The target is a DUF3833 family protein from Prosthecobacter sp., and the sequence used here may represent one domain of it.

Target sequence: MSLVSHALAWVTLGLCLCGGLASCSGSRARDFADKGPPLDPKAYFSGHLQSSGMVQNHGGKVRDEFTTRIHGVPSQKGLLLIQDFTFASGRKVHRVWDIDVLDAHHFEGEASDGVGLARGEAWGNAFEWNYTLAVPKGGRKFDINFHQIMLLQPDGTLLNRAQFGKFGLRLGTVTESFRKLPR

The site lies mostly on the target's β-strands. It includes the hydrophobic residues Val73, Leu80, Ile82 and Val96, the histidines His71 and His94, and an acidic cluster of Asp98, Asp100, Glu108 and Glu110. Loops contribute Ser75, Lys77, Gly116 and Leu117, among others.

The starting design is a 73-residue minibinder: MDEELKKKIAEEANKLAKEVLKTGKAAEVEFEFGEYPVKIKAYLGLTGRIIFEVLIEHNGEKEFLAEARDAKQ

Co-folded model of the target and the binder:
Amino acid sequence: MSLVSHALAWVTLGLCLCGGLASCSGSRARDFADKGPPLDPKAYFSGHLQSSGMVQNHGGKVRDEFTTRIHGVPSQKGLLLIQDFTFASGRKVHRVWDIDVLDAHHFEGEASDGVGLARGEAWGNAFEWNYTLAVPKGGRKFDINFHQIMLLQPDGTLLNRAQFGKFGLRLGTVTESFRKLPR
Amino acid sequence: MDEELKKKIAEEANKLAKEVLKTGKAAEVEFEFGEYPVKIKAYLGLTGRIIFEVLIEHNGEKEFLAEARDAKQ
């Protein structure tokens, strides 16, 4: 119970603090476990989609608007998601997600412009996704954390709200709507 | 996509896969297929797969494709 127990307590406390600070903001996908229509993210994002969205700063001012073209390529264990963003500012972003489906509820992946592993969960009509991107600004790159929750609507539209920030400070939000394109 | 171009991309991707597996480092190649500049980049992802990103330019427009393969030893 002496030094070993003390060392274990420190490790446990450290993990709880890091986990708590990183995971405590906003709605969680599990909060939607009893809500429909059910979202299967792999199935939903397979094929061709498009989206429209906006970026707001912390104060709520709209700083940009965008559209995306999306092509999801399913495999036995996952999904490769190709995203092409066009911003009203003229900026274009190309991102590839390599996503692993761990089980019915758990997902992880990596973005082509990402830092580390992304993780997420699907419950009910919700898909939660957490990741870090290396975002260029002013000739430098900044690691920006994103936490987003997507909610499938009865009409097949997928509504997304993401919060992004750095150093524990929320810098802004993204609001986005996806729809599947006919095949 | 042109079947000849598809075949050429597959050939080059296979060479890059071998290089990535041997070195552990990202590798890329650029070539022209007729009038079509093509760039292929390959790298190991954290999920244990080799990711291929393909950029094809045609009539001033860019087309992006991607593929993932298990990195078997």
């Amino acid at each position: 119970m002496s030094l070993v127990s003390h060392a274990l307590a420190w490790v446990t406390l450290g993990l709880c603090l890091c986990g708590g600070l990183a995971s405590c903001s906003g709605s969680r996908a599990r909060d939607f476990a009893d809500k429909g229509p059910p979202l299967d993210p792999k199935a939903y994002f397979s094929g061709h989609l498009q989206s429209s969205g906006m970026v707001q700063n912390h104060g709520g001012k709209v700083r940009d608007e965008f559209t995306t073209r999306i092509h999801g390529v399913p495999s036995q264990k996952g999904l490769l998601l190709i995203q092409d963003f066009t911003f009203a500012s003229g900026r274009k972003v190309h991102r590839v997600w390599d996503i692993d489906v761990l089980d019915a509820h758990h997902f992880e992946g990596e973005a082509s412009d990402g830092v580390g592993l992304a993780r997420g969960e699907a419950w009910g009509n919700a898909f939660e996704w957490n990741y870090t991107l290396a975002v260029p600004k002013g000739g430098r790159k900044f690691d920006i954390n994103f936490h987003q929750i997507m909610l499938l609507q009865p009409d097949g539209t997928l509504l997304n709200r993401a919060q992004f920030g750095k150093f524990g400070l929320r810098l802004g939000t993204v609001t986005e709507s996806f729809r599947k394109l006919p095949r | 996509m042109d079947e000849e171009l598809k075949k050429k991309i597959a050939e080059e991707a296979n060479k890059l896969a071998k290089e990535v597996l041997k070195t552990g480092k990202a590798a890329e190649v650029e070539f022209e297929f007729g009038e079509y500049p093509v760039k292929i980049k390959a790298y190991l992802g954290l999920t244990g797969r080799i990711i291929f990103e393909v950029l094809i330019e045609h009539n001033g427009e860019k087309e992006f494709l991607a593929e993932a393969r298990d990195a078997k030893q």

All structures and binding outcomes below come from computation, not measurement. Every change is made to the binder and compared with the current lead, the best design up to that point.

## Round 1: L65M

The binder's Leu65, on strand 4, only grazes the target's Ile82. Is L65M an upgrade over the starting design?

No, it is predicted to be a sideways move, and the lead stays as it is. Methionine grazes Ile82 too. Exchanging similar hydrophobic side chains at such a marginal contact probably gives little to gain or lose.

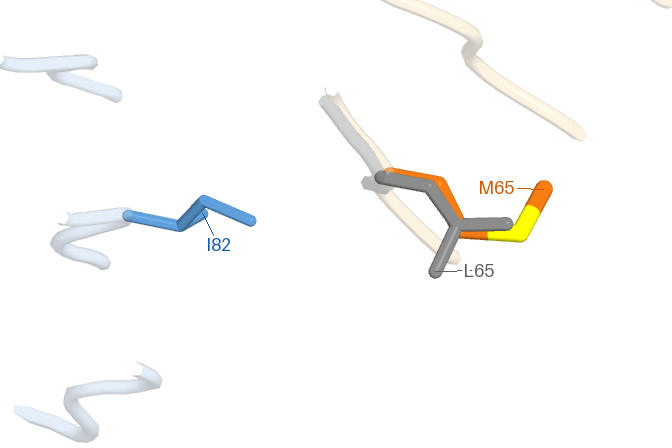
L65M beside the target's Ile82, with the old side chain in gray, the new one in orange and target residues in blue. Only one of the repeated predictions is pictured each time, with dashes for its possible hydrogen bonds; the text goes by what most predictions agree on, which may be fewer bonds.

## Round 2: G45M, E53R, F64G and A66K

The binder's Gly45, on strand 2, skims the target's Glu110, and Glu53, on strand 3, rests against the target's Val96. On strand 4, Phe64 meets the target's His94, and Ala66 its Leu80 and Ile82. Is a variant with G45M, E53R, F64G and A66K worth synthesizing for tighter binding?

No, it is predicted to bind worse and is dropped. It cannot be placed reliably on the target, so its contacts are unknown. Forcing lysine against hydrophobic residues is a plausible cost, but no single change can be blamed.

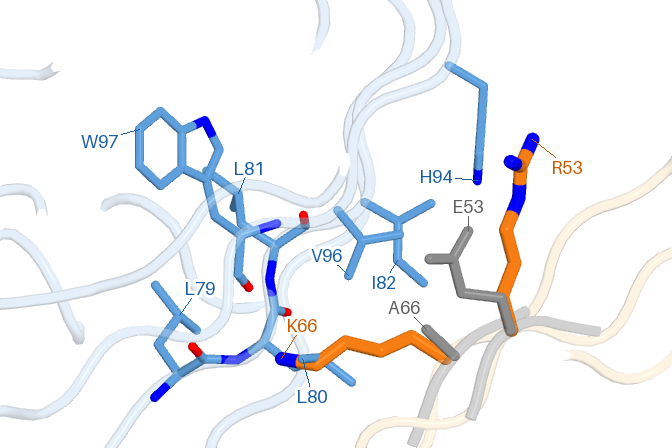
E53R and A66K laid onto the earlier design's pose, near the target's Leu80, Ile82, His94 and Val96.

## Round 3: A27V, F64Q, A68S and R69I

The binder's Phe64 and Ala68 lie against the target's His94 and Leu80, respectively, while Ala27 on strand 1 and Arg69 on strand 4 make no lasting contact. Do A27V, F64Q, A68S and R69I together compromise binding?

Yes, predicted binding suffers, and the lead is unchanged. Again no trustworthy bound arrangement emerges. The cause could lie at the interface or within the binder's own fold.

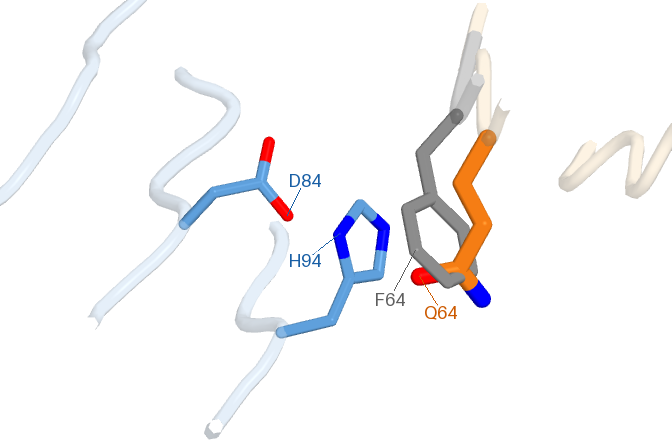
F64Q near the target's Asp84 and His94.

## Round 4: G45N

The binder's Gly45 has no side chain and only brushes the target's Glu110. What is the call on G45N: keep, cut or indifferent?

Keep it: predicted binding improves greatly, making this the current lead. Asn45 hydrogen-bonds to the target's Asp98 and settles against Glu110. The binder's Thr47 trades its own hydrogen bond with Asp98 for a backbone one with Glu110. A compact amide probably suits this spot because it fills space while donating a hydrogen bond to a carboxylate.

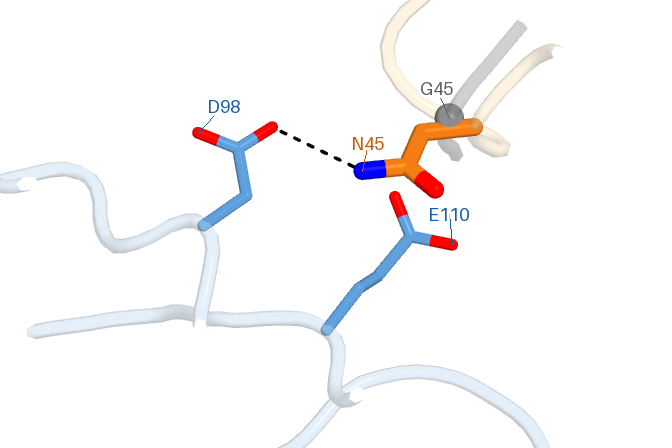
G45N with the target's Asp98 and Glu110.

## Round 5: E67L

The binder's Glu67, on strand 4, makes only glancing contact with the target's Leu80. Is E67L an upgrade over the current lead?

Yes, it is a predicted upgrade and is carried forward. Leucine touches Leu80 just as lightly, so the contacts do not explain the gain. Removing a negative charge from a binder that faces an acidic site may help.

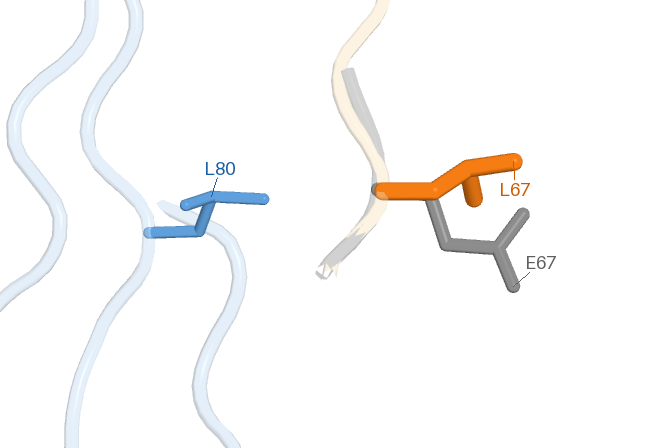
E67L beside the target's Leu80.

## Round 6: L67S

The binder's new Leu67 sits at the fringe of the target's Leu80. Is L67S worth synthesizing for tighter binding?

Probably not, since predicted binding looks unchanged, and leucine stays. Serine keeps the faint contact, and the binder's Thr47 regains its hydrogen bond to the target's Asp98. That small, polar serine does as well suggests that round 5 owed more to losing glutamate than to gaining leucine.

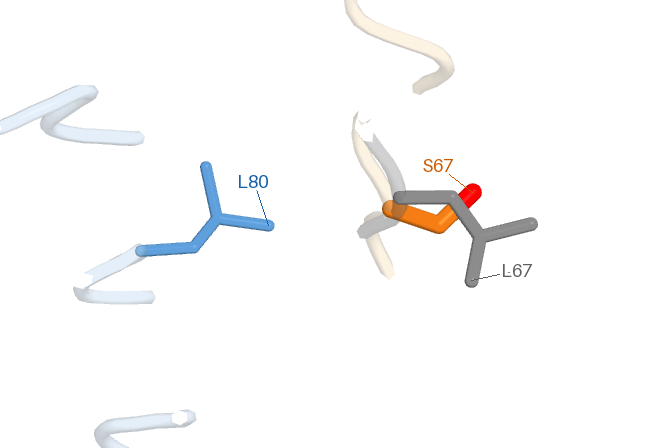
L67S beside the target's Leu80.

## Round 7: A68Y

The binder's Ala68 sets its methyl group against the target's Leu80. Does A68Y compromise binding relative to the current lead?

Yes, predicted binding falls sharply, and the variant is set aside. Tyrosine reaches the target's Ser75 as well as Leu80, and the binder's Glu53 gains a hydrogen bond to the target's His94. However, the binder's Ala66 loses a contact with the target's Val96, and its Arg49 ends up near the target's Lys77, another positive charge. The ring may shift the binder in a way that this design cannot offset.

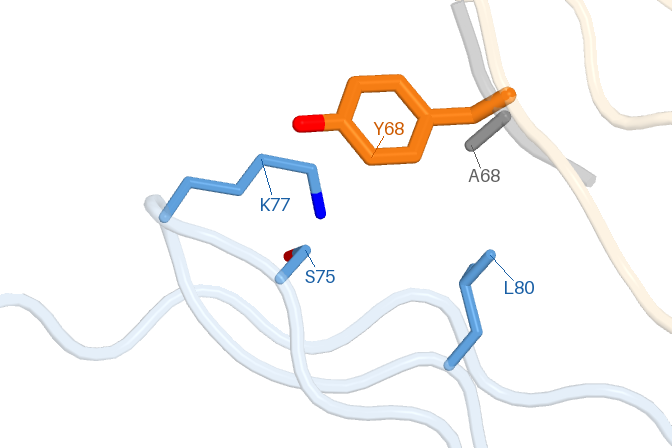
A68Y among the target's Ser75, Lys77 and Leu80.

## Round 8: T47R and A68Y

The binder's Thr47, in the loop between strands 2 and 3, makes a backbone hydrogen bond to the target's Glu110, and Ala68 touches the target's Leu80. Should the pair T47R and A68Y be kept, cut or treated with indifference?

Keep it: predicted binding improves, and both changes enter the lead. Arg47 forms salt bridges with the target's Asp98, Asp100, Glu108 and Glu110, hydrogen-bonds to the Asp98 backbone and lies along Gly109, Glu110 and Leu117. The backbone bond to Glu110 survives. Tyr68 meets the target's Ser75, Leu80 and Asp98, and the binder's Phe64 gains a backbone hydrogen bond to the target's His71.

The side effects of round 7 recur, yet this variant differs from that one only by T47R. Arginine therefore accounts for the turnaround, probably because its long, positive side chain complements the acidic cluster.

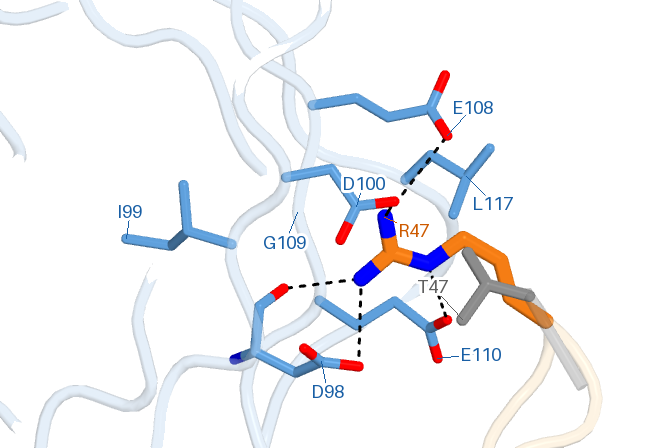
T47R with the target's Asp98, Asp100, Glu108, Glu110 and Leu117.

## Round 9: F64P

Besides its backbone bond to the target's His71, the binder's Phe64 now contacts the target's Ile82, Asp84 and His94. Is F64P an upgrade?

No, the prediction is a sideways move, and the lead holds. Proline retains the His71 bond and the Ile82 contact but loses Asp84 and His94. The aromatic ring appears dispensable here.

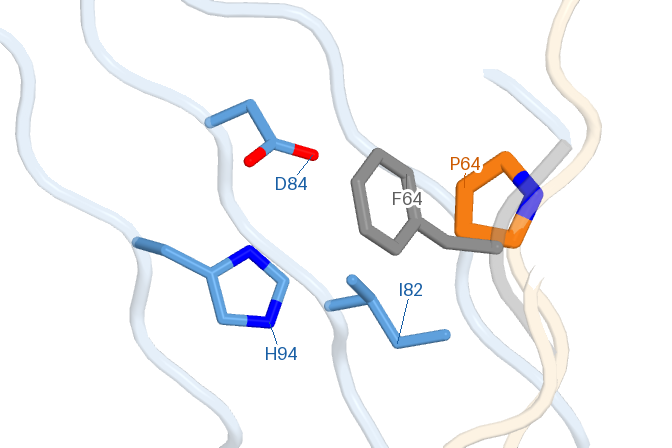
F64P near the target's Ile82, Asp84 and His94.

## Round 10: L67S

In the lead that now carries Arg47 and Tyr68, the binder's Leu67 still just brushes the target's Leu80. Is L67S worth synthesizing in this setting?

Probably not: computed binding is about the same, so leucine remains. Serine makes the same slight contact, again suggesting that this position needs no hydrophobic bulk.

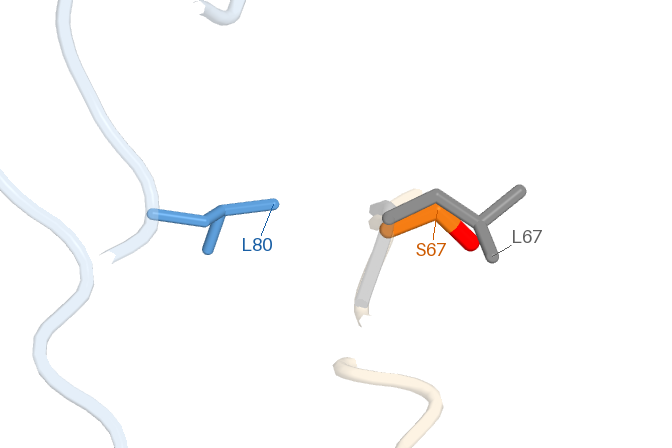
L67S next to the target's Leu80.

## Round 11: E30D, G34E, F64P and L65Y

The binder's Glu30, on strand 1, and Gly34, in a loop, have no regular target partner. Phe64 holds the contacts described in round 9, and Leu65 grazes the target's His71 and Ile82. Do E30D, G34E, F64P and L65Y compromise binding?

No, they are a predicted improvement, and all four are carried forward. Tyr65 rests against the target's Val73, Pro64 keeps the His71 bond and Ile82 contact, and Asp30 and Glu34 stay out of the interface. Since F64P alone was neutral, a ring covering hydrophobic Val73 is an appealing explanation, but L65Y is not tested separately.

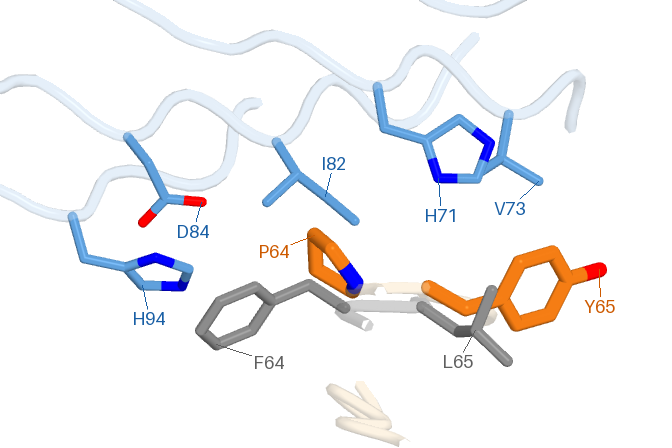
F64P and L65Y with the target's His71, Val73, Ile82, Asp84 and His94.

## Round 12: L46M, E53L, E63N and A66G

The binder's loop residue Leu46 touches the target's Glu110 and Gly116, with a backbone hydrogen bond to Glu110. Glu53 hydrogen-bonds to the target's His94 and leans on Val96. On strand 4, Glu63 has no steady partner, and Ala66 sits against the target's Leu80 and Ile82. What is the call on L46M, E53L, E63N and A66G?

Cut them, as predicted binding is much worse. Met46 keeps its predecessor's contacts and adds the target's Leu117, and Asn63 stays unengaged. Leu53 touches Ile82 and His94 but cannot supply the hydrogen bond, while Gly66 scarcely reaches Val73, Leu80 and Ile82. The binder's Ile51 gains Leu80, but its Tyr65 loses Val73 and Tyr68 loses Leu80. Looser packing along strand 4 is a likely cost, though the changes cannot be separated.

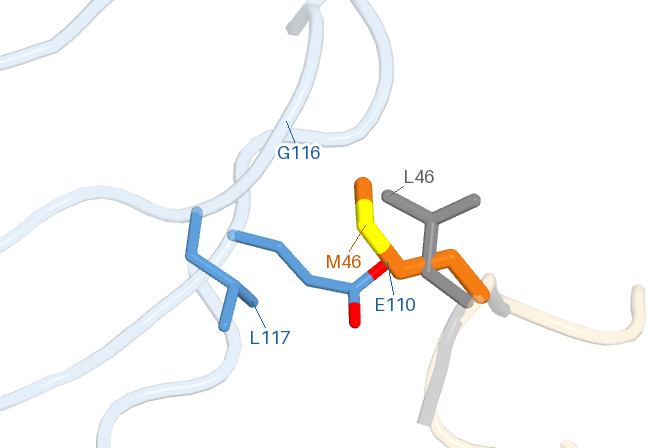
L46M beside the target's Glu110, Gly116 and Leu117.

## Round 13: A13K

The binder's Ala13 lies in helix 1 and has no steady contact with the target. Is A13K an upgrade over the current lead?

No, it is a large predicted downgrade and is discarded. Lysine does not engage the target either, but the binder shifts position. Its Tyr43 meets the target's Ser112, while Pro64 loses the His71 bond and Arg49 moves away from Lys77 and stops nestling against Asp98. A long, charged side chain may disturb how the helix sits against the binder's own sheet.

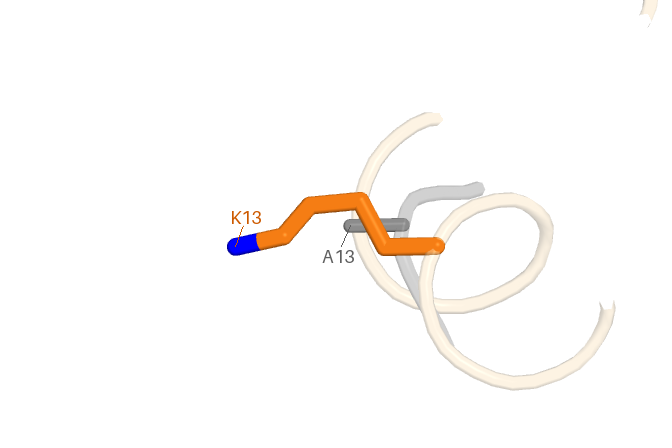
A13K, with no target residue close enough to be drawn.

## Round 14: N45I

The binder's Asn45 hydrogen-bonds to the target's Asp98 and rests against Glu110. Is N45I worth synthesizing for tighter binding?

No, it is expected to bind far worse, so asparagine stays. Isoleucine touches both acids but cannot hydrogen-bond through its side chain. The binder's Arg47 and Arg49 also lose their packing against Glu110 and Asp98, respectively. A branched hydrocarbon probably shields these carboxylates from water without offering them a polar partner.

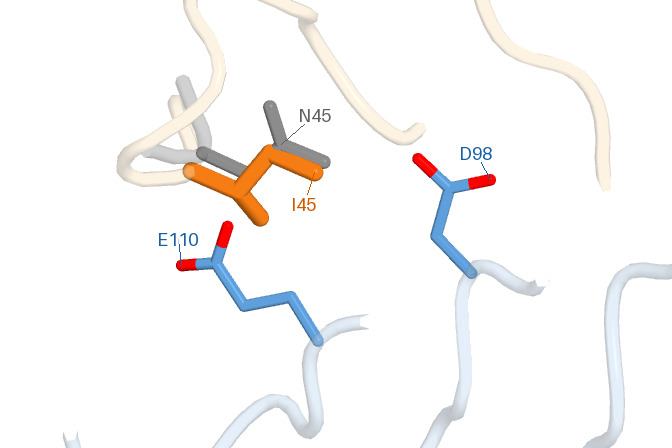
N45I with the target's Asp98 and Glu110.

## Round 15: N45S and Y68S

The binder's Asn45 engages the target's Asp98 and Glu110, while Tyr68 covers the target's Ser75 and Leu80. Do N45S and Y68S compromise binding?

No, the pair matches the lead in predicted binding and is not adopted. Ser45 only skims Glu110, Ser68 keeps Leu80 alone, and the binder's arginines lose the same packing as in round 14. Those losses alone therefore seem not to explain isoleucine's result, which points toward its hydrophobic bulk. Either both serines are tolerated, or a gain from one offsets a loss from the other.

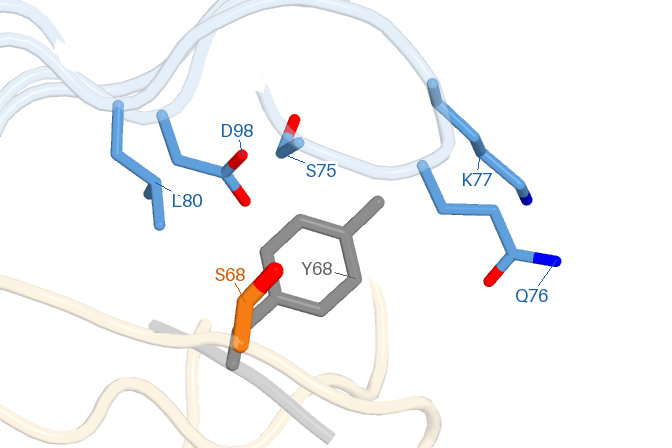
Y68S near the target's Ser75, Lys77, Leu80 and Asp98.

## Round 16: A66Y

The binder's Ala66 fits against the target's Leu80 and Ile82. Is A66Y one to keep, one to cut or a matter of indifference?

Cut it, because predicted binding drops steeply. Tyrosine retains only Ile82. The binder also loses the packing of Arg49 against Asp98 and of Glu53 against Val96, along with Pro64's bond to His71. The ring is probably too large for this space and pushes the surfaces apart.

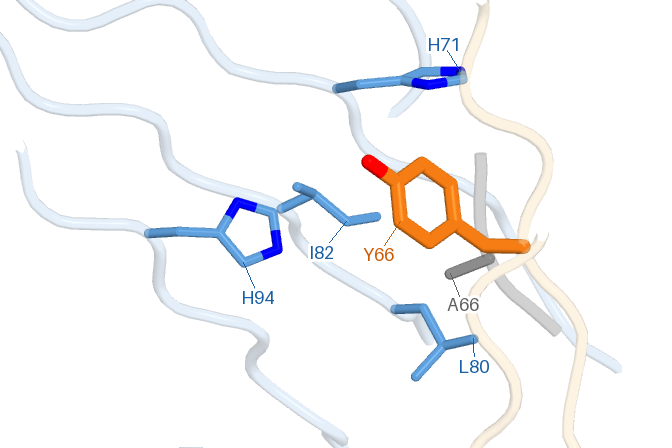
A66Y among the target's His71, Leu80, Ile82 and His94.

## Round 17: E4A and K8R

The binder's Glu4 and Lys8, both in helix 1, make no lasting contact with the target. Are E4A and K8R an upgrade?

No, they are predicted to be a sideways move and are left out. Neither new residue engages the target, although the binder's Tyr68 picks up a contact with the target's Asp98. These positions probably face solvent, where substitutions are easily absorbed.

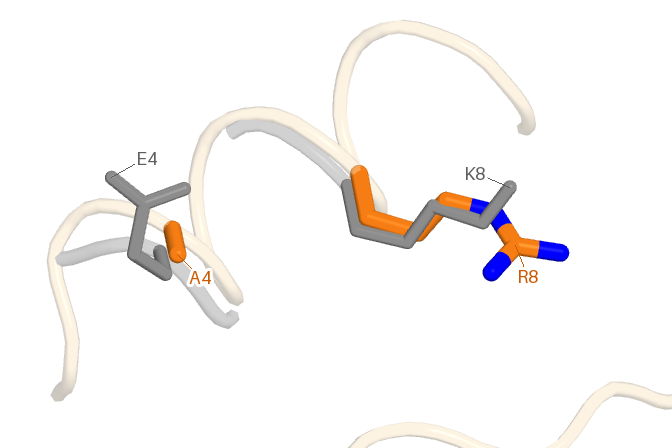
E4A and K8R, with no target residue near enough to be shown.

## Round 18: R47Q

The binder's Arg47 forms salt bridges across the target's Asp98, Asp100, Glu108 and Glu110. Is R47Q worth synthesizing for tighter binding?

No, predicted binding is far weaker, and arginine stays. Glutamine still hydrogen-bonds to the target's Glu110 and the Asp98 backbone, and touches Leu117, but every salt bridge from this position is gone. Together with round 8, this suggests that neutral hydrogen bonding cannot replace the positive charge.

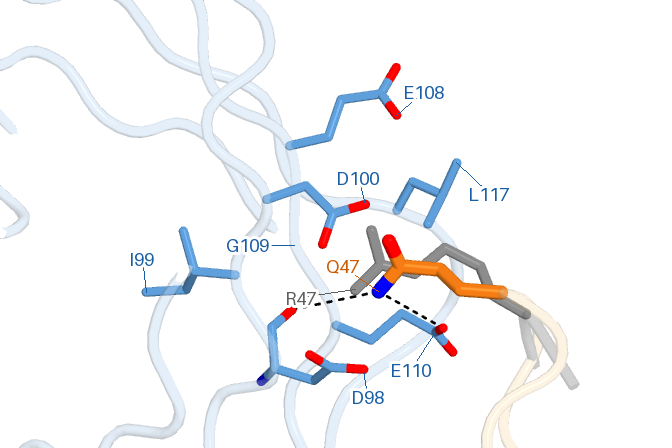
R47Q with the target's Asp98, Asp100, Glu108, Glu110 and Leu117.

## What this target wants from a binder

The best design overall comes from round 11 and carries E30D, G34E, G45N, T47R, F64P, L65Y, E67L and A68Y. Its interface is modelled with confidence, and it is predicted to bind far better than the starting design.

Final sequence: MDEELKKKIAEEANKLAKEVLKTGKAAEVDFEFEEYPVKIKAYLNLRGRIIFEVLIEHNGEKEPYALYRDAKQ

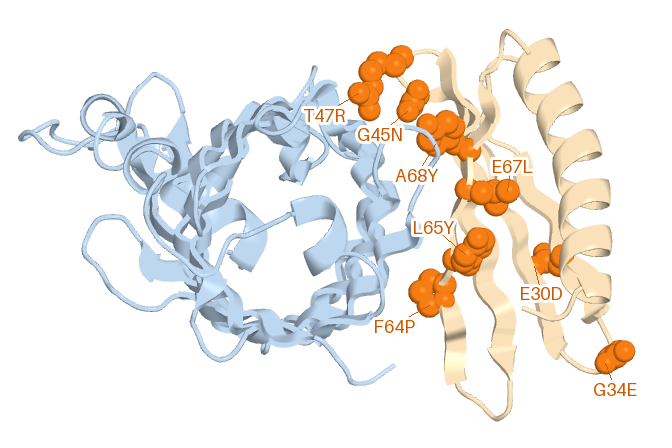
The whole final complex, with the target in pale blue, the binder in pale orange and side chains that differ from the start as orange spheres.

The predictions favor positive charge facing the target's acidic cluster. Arginine at binder position 47 has the clearest support, and Arg49, never varied, adds salt bridges to Asp98 and Asp100. Binder position 45 favors a compact polar residue, with asparagine the best supported. The binder's Leu46 and Ile51 provide packing nearby, and its Glu53 bonds to the target's His94, though none is tested alone.

Against the target's Leu80 and Ile82, the predictions favor a snug alanine at binder position 66. Position 64 keeps its backbone bond to the target's His71 with either phenylalanine or proline, and tyrosine at 65 may help by covering the target's Val73. At 67, leucine and serine serve about equally. The lead's Tyr68 has no demonstrated benefit of its own and is costly without Arg47.

The choices to avoid, on these predictions, are a neutral residue at binder position 47, hydrophobic bulk at 45, a large side chain at 66, glutamate at 67 and lysine at 13, which matters even without touching the target.